An asparagine, polar amid alanines and a phenylalanine, stands out on a largely hydrophobic, helical face of the ISPg7 transposase from Bacteroidales. This face is the target for a 64-residue minibinder that lays two helices against it.

Target sequence: MLKRTSKQLSMFSSLEDMLSHQHPLFQLSNKINWERFENAFSPLYCSNNARPAHPIRLMCGLLILKHLRNVSDEMVVSQWSENAYYQYFCGGLEFMPKQPCDASELVHFRNRIGEEGMELILAESIRVNTDYDNEDAINVLLAAAAYNFKKAMRVLLYLIKRINIELVSNIELVSTNFMLKYSF

Starting binder: SRQEMLENLQQKYAGYSAFADWVEAVIEVAADSDEKEAVDELKSIAKSFREFLDLMEEQIKKLQ

Predicted complex (target, then binder):
Amino acid sequence: MLKRTSKQLSMFSSLEDMLSHQHPLFQLSNKINWERFENAFSPLYCSNNARPAHPIRLMCGLLILKHLRNVSDEMVVSQWSENAYYQYFCGGLEFMPKQPCDASELVHFRNRIGEEGMELILAESIRVNTDYDNEDAINVLLAAAAYNFKKAMRVLLYLIKRINIELVSNIELVSTNFMLKYSF
Amino acid sequence: SRQEMLENLQQKYAGYSAFADWVEAVIEVAADSDEKEAVDELKSIAKSFREFLDLMEEQIKKLQ
Repeated sequence: MLKRTSKQLSMFSSLEDMLSHQHPLFQLSNKINWERFENAFSPLYCSNNARPAHPIRLMCGLLILKHLRNVSDEMVVSQWSENAYYQYFCGGLEFMPKQPCDASELVHFRNRIGEEGMELILAESIRVNTDYDNEDAINVLLAAAAYNFKKAMRVLLYLIKRINIELVSNIELVSTNFMLKYSF
Repeated sequence: SRQEMLENLQQKYAGYSAFADWVEAVIEVAADSDEKEAVDELKSIAKSFREFLDLMEEQIKKLQ
């Protein structure tokens, strides 16, 4: 009779039961307000009669992990398939030994949510970051600053053109030097 | 490495601090313009920059 075996197989299906609850990613997963992302991004699909190809938590989770570990889109998607803590972080219930999506789908998701959406994701990551190690906190902080800088430059250039600020030559010189220095 | 991370963070801190000063100067110049939405957005961005600078300073202290 395989009744004990099917009980054990059923228990193997839960990431929450398998994983160490002391692991930083497990703890971080439970600190993040995932509903905040659902509420903010879900309407972006309704206005176009579109449906999300993937859960919003999966996409937001991959973006947080990508910046937390400072890796490429392709790398974070690949790492997800091998890392049970990544899968739990992204809302997984059972381990799946396959990539969750194509890396290009992260690009499409970023385009849909825009710079404001990325700022929301990174701001939530910073808010819960009282227990991060220094390397992860620095990576998220620098990513958030870079997104904020790009937004600032767009608004500054718009204002310079619209109102002929008397500091125009100084503003253009500073922004050019800063852009060359910070690799945009 | 820890030393490379410290030097990178110090460089970013100095650059973003100078940029925040410049943004705040533009806000003052543009305060009476017809571009109220853009000025308000820039004020919000400047506030976010000052918050990031405070957090960067805290991380710099931890690495030292």

All structures and binding effects here are model predictions, and experiments might show otherwise. Residues numbered up to 64 below are the binder's, and those above 100 are the target's.

## Round 1: F19Y

Put simply, F19Y is predicted to make the binder stick less tightly. In the first helix, F19 rests against target F149, A152, M153 and L156. Tyrosine keeps these contacts, reaches F178 and hydrogen-bonds to the M153 backbone, but burying its hydroxyl may cost more than the bond repays. The starting design remains the current lead.

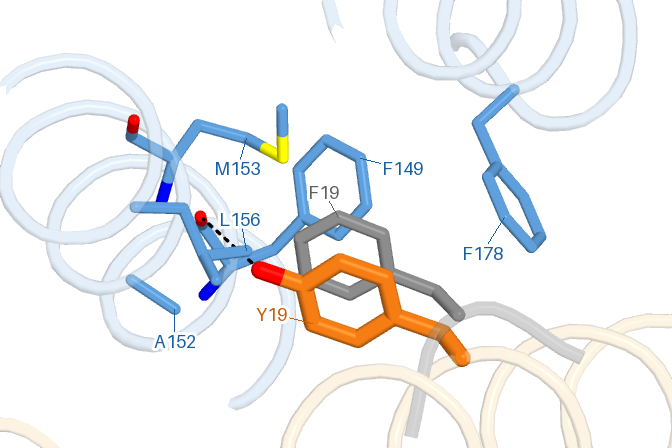
F19Y, with the old side chain gray, the new one orange, and target F149, A152, M153, L156 and F178 blue. In every panel, a dashed line is a polar contact in that particular model; the text counts only contacts that most of the models share.

## Round 2: F49Q

Were the binder to take on F49Q, the expected result would be improved binding. F49, in the second helix, lies against F149 and the site's asparagine, N148. Glutamine instead hydrogen-bonds to N148 and the A145 backbone, suggesting that an amide suits this polar spot better than a ring. F49Q is carried forward.

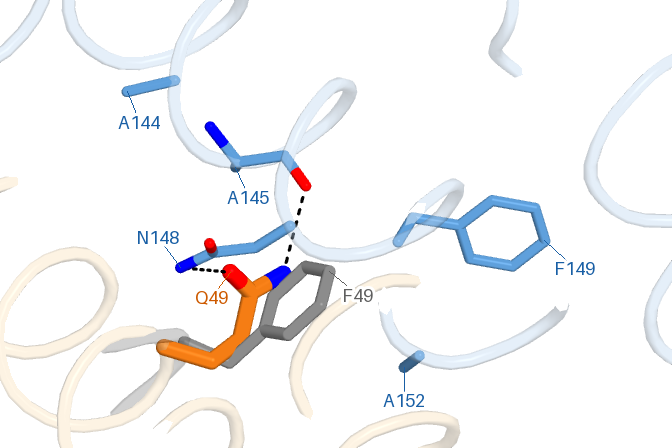
F49Q beside target A145, N148 and F149.

## Round 3: E41D

The E41D variant shows essentially unchanged predicted binding. In the second helix, E41 touches V155 and forms a salt bridge with R154, but lies near the negative E115. The shorter aspartate makes no steady contact, so lost attraction and relieved repulsion may cancel. E41 stays.

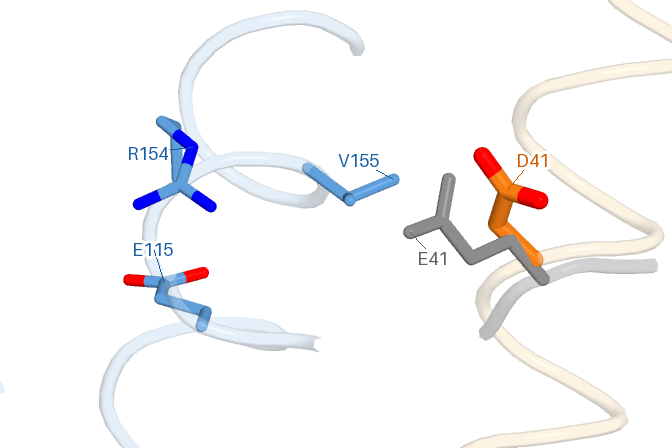
E41D with target E115, R154 and V155.

## Round 4: K12Q

For K12Q, the computed consequence for complex formation is a gain. K12, in the first helix, touches L142 and Y182 and hydrogen-bonds to the latter's backbone. Glutamine keeps only L142, so the benefit may come from removing a positive charge beside a hydrophobic surface. K12Q joins the current lead.

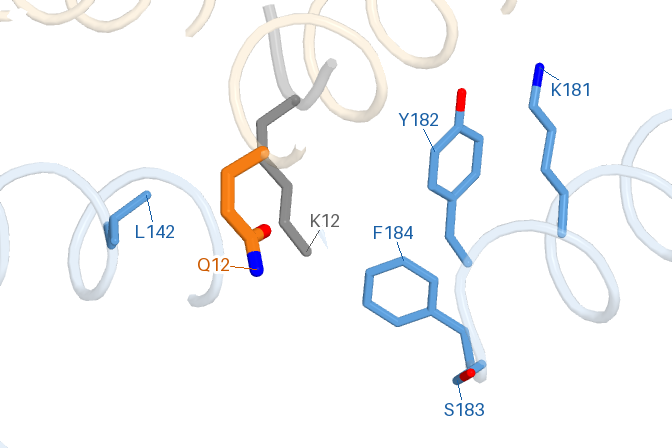
K12Q near target L142, K181 and Y182.

## Round 5: M56F

M56F makes the modelled binder hold the target less tightly. From the second helix, M56 spans L141 and L142, whereas phenylalanine reaches only L142. A flexible chain probably fits this leucine pair better than a rigid ring, and methionine is retained.

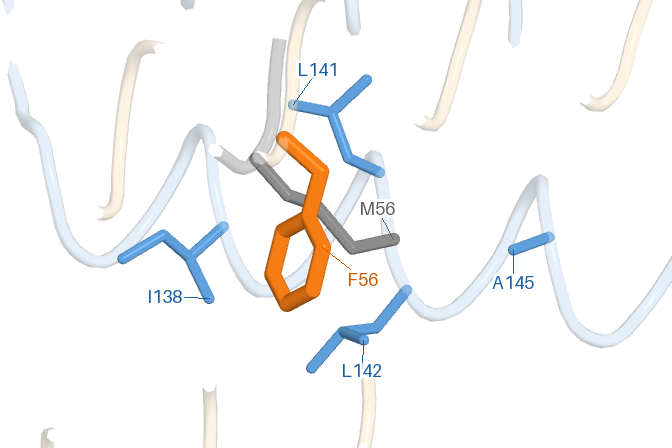
M56F beside target L141 and L142.

## Round 6: V26F and F52Y

Were the binder to adopt V26F and F52Y together, predicted binding would hardly change. In the first helix, phenylalanine at 26 adds L159 and I160 to valine's contact with L156. In the second, tyrosine at 52 keeps I126, A144, A145 and N148 and adds L141. The extra contacts bring no net benefit, and neither mutation is kept.

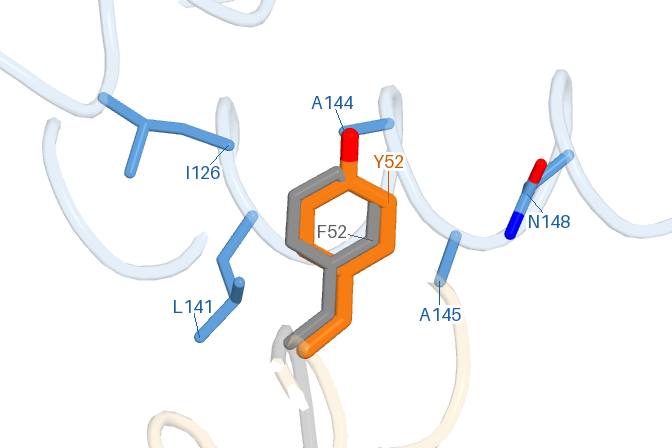
F52Y among target I126, L141, A144, A145 and N148.

## Round 7: V29W

The V29W variant shows about the same computed binding. V29, late in the first helix, has no stable partner on the target, while tryptophan reaches I163. This peripheral contact may bury too little surface to matter, and valine stays.

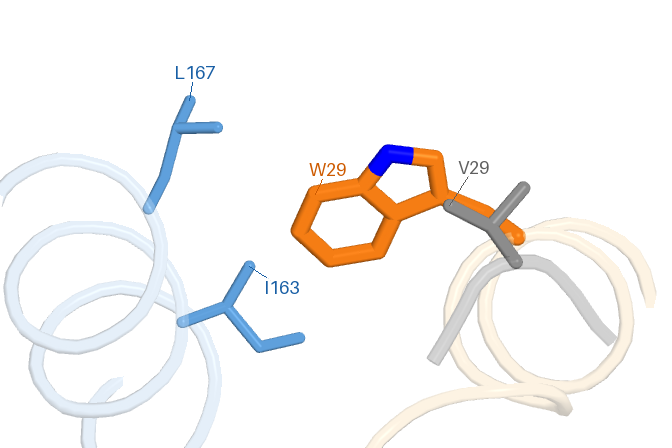
V29W near target I163 and L167.

## Round 8: S48K

The predicted effect of S48K on complex formation is a gain. Serine, in the second helix, hydrogen-bonds to N148; the longer lysine trades that bond for a salt bridge with E119. N148 meanwhile gains a hydrogen bond to the binder's I45 backbone. The new charge pair plausibly explains the gain, and S48K is carried forward.

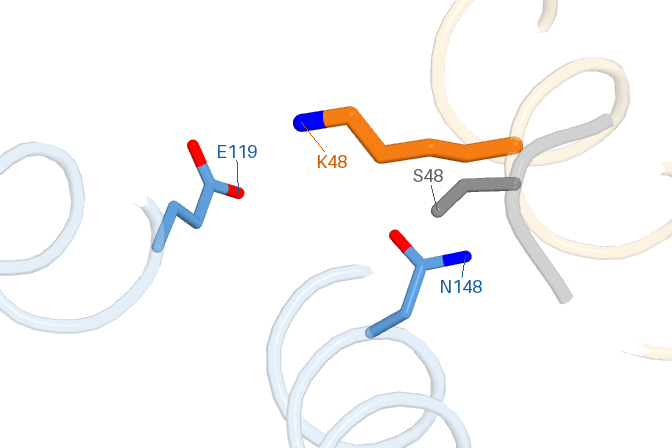
S48K with target E119 and N148.

## Round 9: Q12R

Put simply, Q12R is expected to loosen the binder's grip. Arginine keeps glutamine's contact with L142 and adds Y182, but binder L9 loses L142 and Q49 loses its bond to the A145 backbone. As with lysine, positive charge seems unwelcome here. Q12 remains.

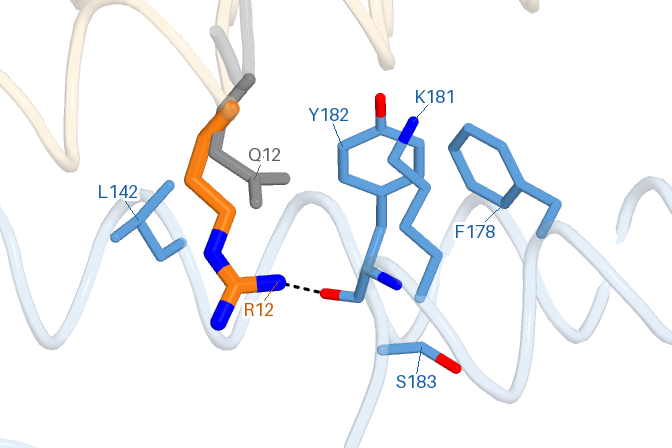
Q12R near target L142, F178, K181 and Y182.

## Round 10: E35L

Were the binder to take on E35L, modelled binding would stay about level. E35, in the loop between the helices, lies against Y158, L159 and R162, with a hydrogen bond to Y158 and a salt bridge to R162. Leucine loses both polar links yet still nestles against L159 and R162, suggesting that hydrophobic contact can substitute. The current lead keeps E35.

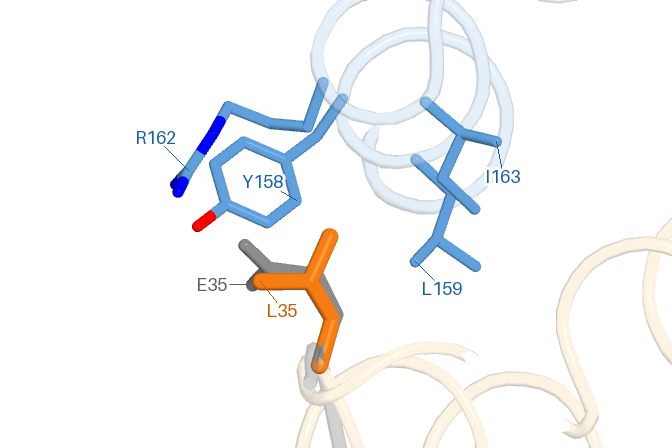
E35L beside target Y158, L159 and R162.

## Round 11: A38V

The A38V variant shows poorer predicted binding. Both side chains touch Y158 and L159 from early in the second helix, but with valine, E35 loses its hydrogen bond to Y158 and E41 its salt bridge to R154. The extra bulk may wedge the surfaces apart. Alanine stays.

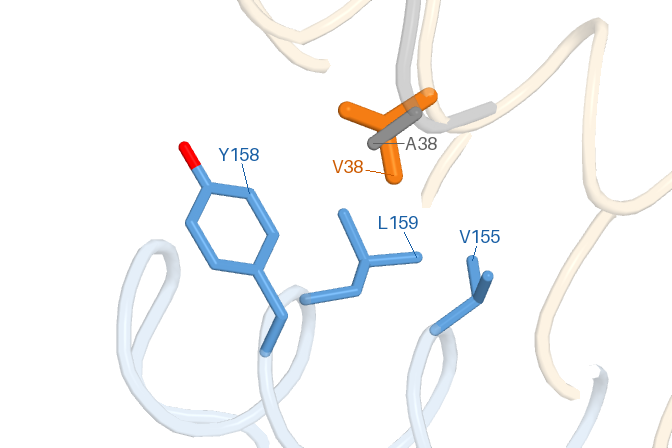
A38V against target V155, Y158 and L159.

## Round 12: V26E and E58K

Together, V26E and E58K bring a computed gain in complex formation. Glutamate at 26 touches L156 as valine does, and position 58, in the second helix, has no steady contact before or after. Elsewhere, binder Y16 exchanges a hydrogen bond to the A146 backbone for bonds to N148 and the A145 backbone, and F19 reaches I171. Contacts at the mutated positions do not explain the gain, and neither mutation can be credited alone. Both enter the current lead.

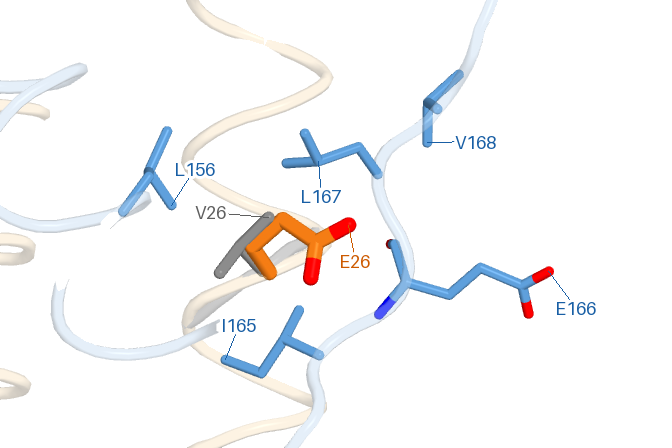
V26E near target L156, I165, E166 and L167.

## Round 13: F52L

F52L leaves the binder sticking much as before in the prediction. Leucine retains A144 and A145 but gives up the ring's contacts with I126 and N148. Covering the two alanines may be enough here. F52 is retained.

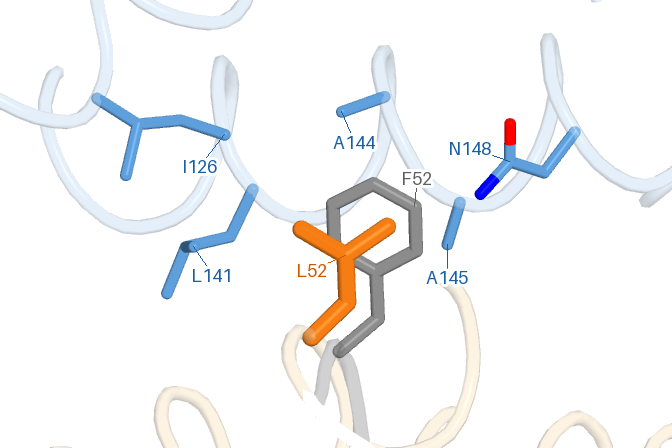
F52L with target I126, A144, A145 and N148.

## Round 14: E26Y

Were the binder to acquire E26Y, little change in binding would be expected. Glutamate touches only L156, while tyrosine adds L159, I160, I163, I165 and L167 and hydrogen-bonds to the I165 backbone. The contacts do not explain why this larger footprint earns nothing. E26 stays.

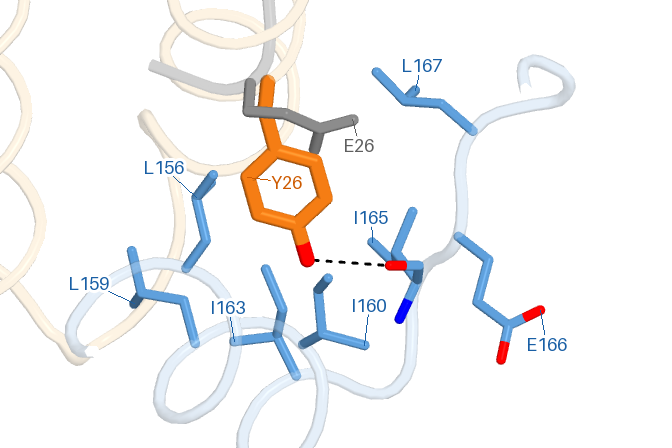
E26Y among target L156, L159, I160, I163, I165 and L167.

## Round 15: F19I

The F19I variant shows roughly unchanged modelled binding. Isoleucine keeps F149, loses A152, M153 and I171, and picks up V174. Taken with the tyrosine result, this suggests that nonpolar character matters more here than an aromatic ring. The current lead keeps F19.

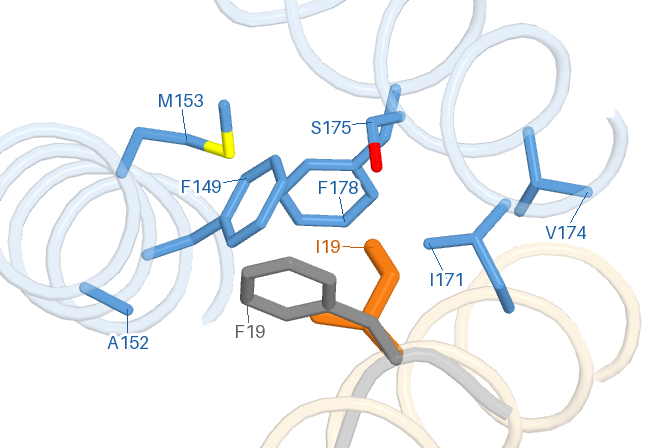
F19I with target F149, A152, M153, I171 and V174.

## Round 16: Q12K

For Q12K, the predicted consequence for complex formation is a large loss. Glutamine now touches both L142 and F178, whereas the restored lysine keeps only L142. Binder N8 also loses its hydrogen bond to K181, and Y16 its contact with F178. Repulsion from K181 is one possibility that fits both lysine and arginine. Q12 remains.

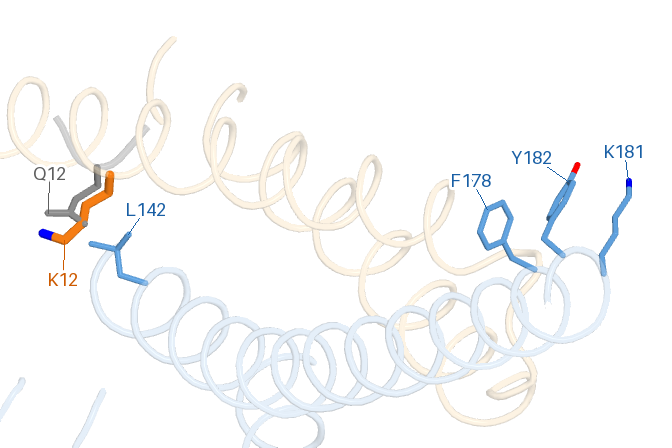
Q12K near target L142, F178, K181 and Y182.

## Round 17: E35D

Put simply, E35D is predicted to make the binder stick far less tightly. Aspartate preserves the hydrogen bond to Y158 and the salt bridge to R162 but, one carbon shorter, loses glutamate's close packing against Y158, L159 and R162. Binder A38 also parts from Y158. Since leucine is tolerated, packing appears to matter more here than charge. E35 stays.

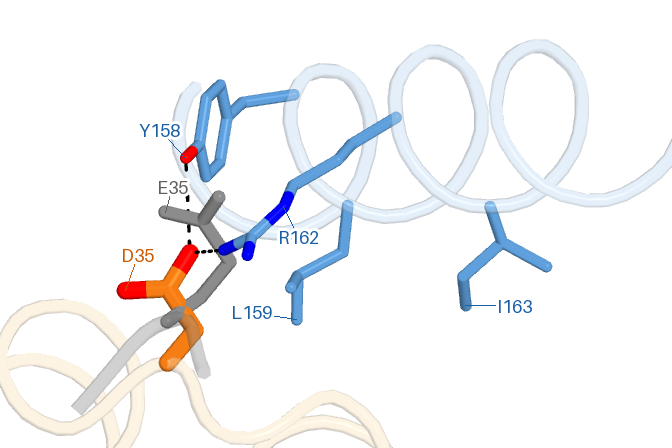
E35D beside target Y158, L159 and R162.

## Round 18: E35N and I45L

Were the binder to take on E35N and I45L, the computed result would be a loss of binding. Asparagine gives up glutamate's contacts and merely grazes I163. In the second helix, leucine at 45 touches A152 and V155, where isoleucine touches K151 and A152. The whole binder also shifts on the target. Lost packing at 35 would echo the aspartate result, but the two mutations cannot be separated. Neither is kept.

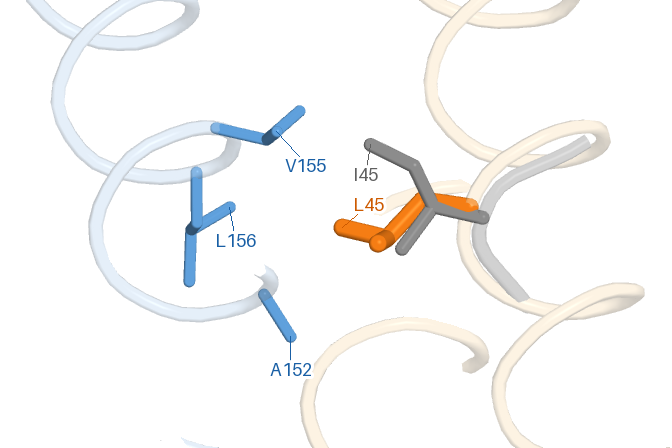
I45L near target A152, V155 and L156, with the old binder laid onto the new pose.

## What the target wants

The best design is the lead from round 12, carrying K12Q, V26E, S48K, F49Q and E58K. It is predicted to bind far better than the start, and its interface is modelled with confidence.

Final binder: SRQEMLENLQQQYAGYSAFADWVEAEIEVAADSDEKEAVDELKSIAKKQREFLDLMEKQIKKLQ

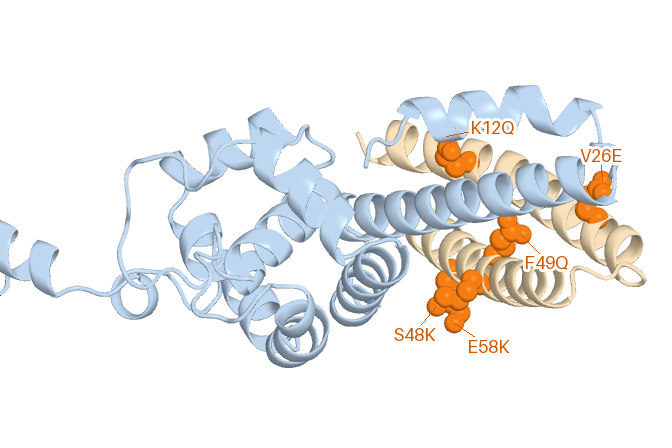
The final complex, with the target pale blue, the binder pale orange and side chains that differ from the start as orange spheres.

The predictions favor a hydrophobic stripe along both binder helices. M5, L9, L55 and M56 cover target I138, L141 and L142, while F19, W22, L42 and I45 cover the stretch from F149 to L156, and F52 lies over A144 and A145. Positions 19 and 52 accept aliphatic replacements, 56 prefers methionine to phenylalanine, and 38 prefers alanine to valine. Loop position 35 appears to need a side chain that packs against L159 and R162, as glutamate and leucine do.

Among polar residues, the predictions favor neutral glutamine at 12, glutamine at 49 near N148, and lysine at 48 near E119, along with the pair E26 and K58. The contacts first made by Q49 and K48 do not persist in the final model, where Y16 supplies the hydrogen bond to N148, so their explanations remain tentative. The changes to avoid are positive charge at 12, a hydroxyl on the ring at 19, a short polar side chain at 35 and added bulk at 38. Large aromatics at 26 and 29 add contacts without an evident predicted benefit.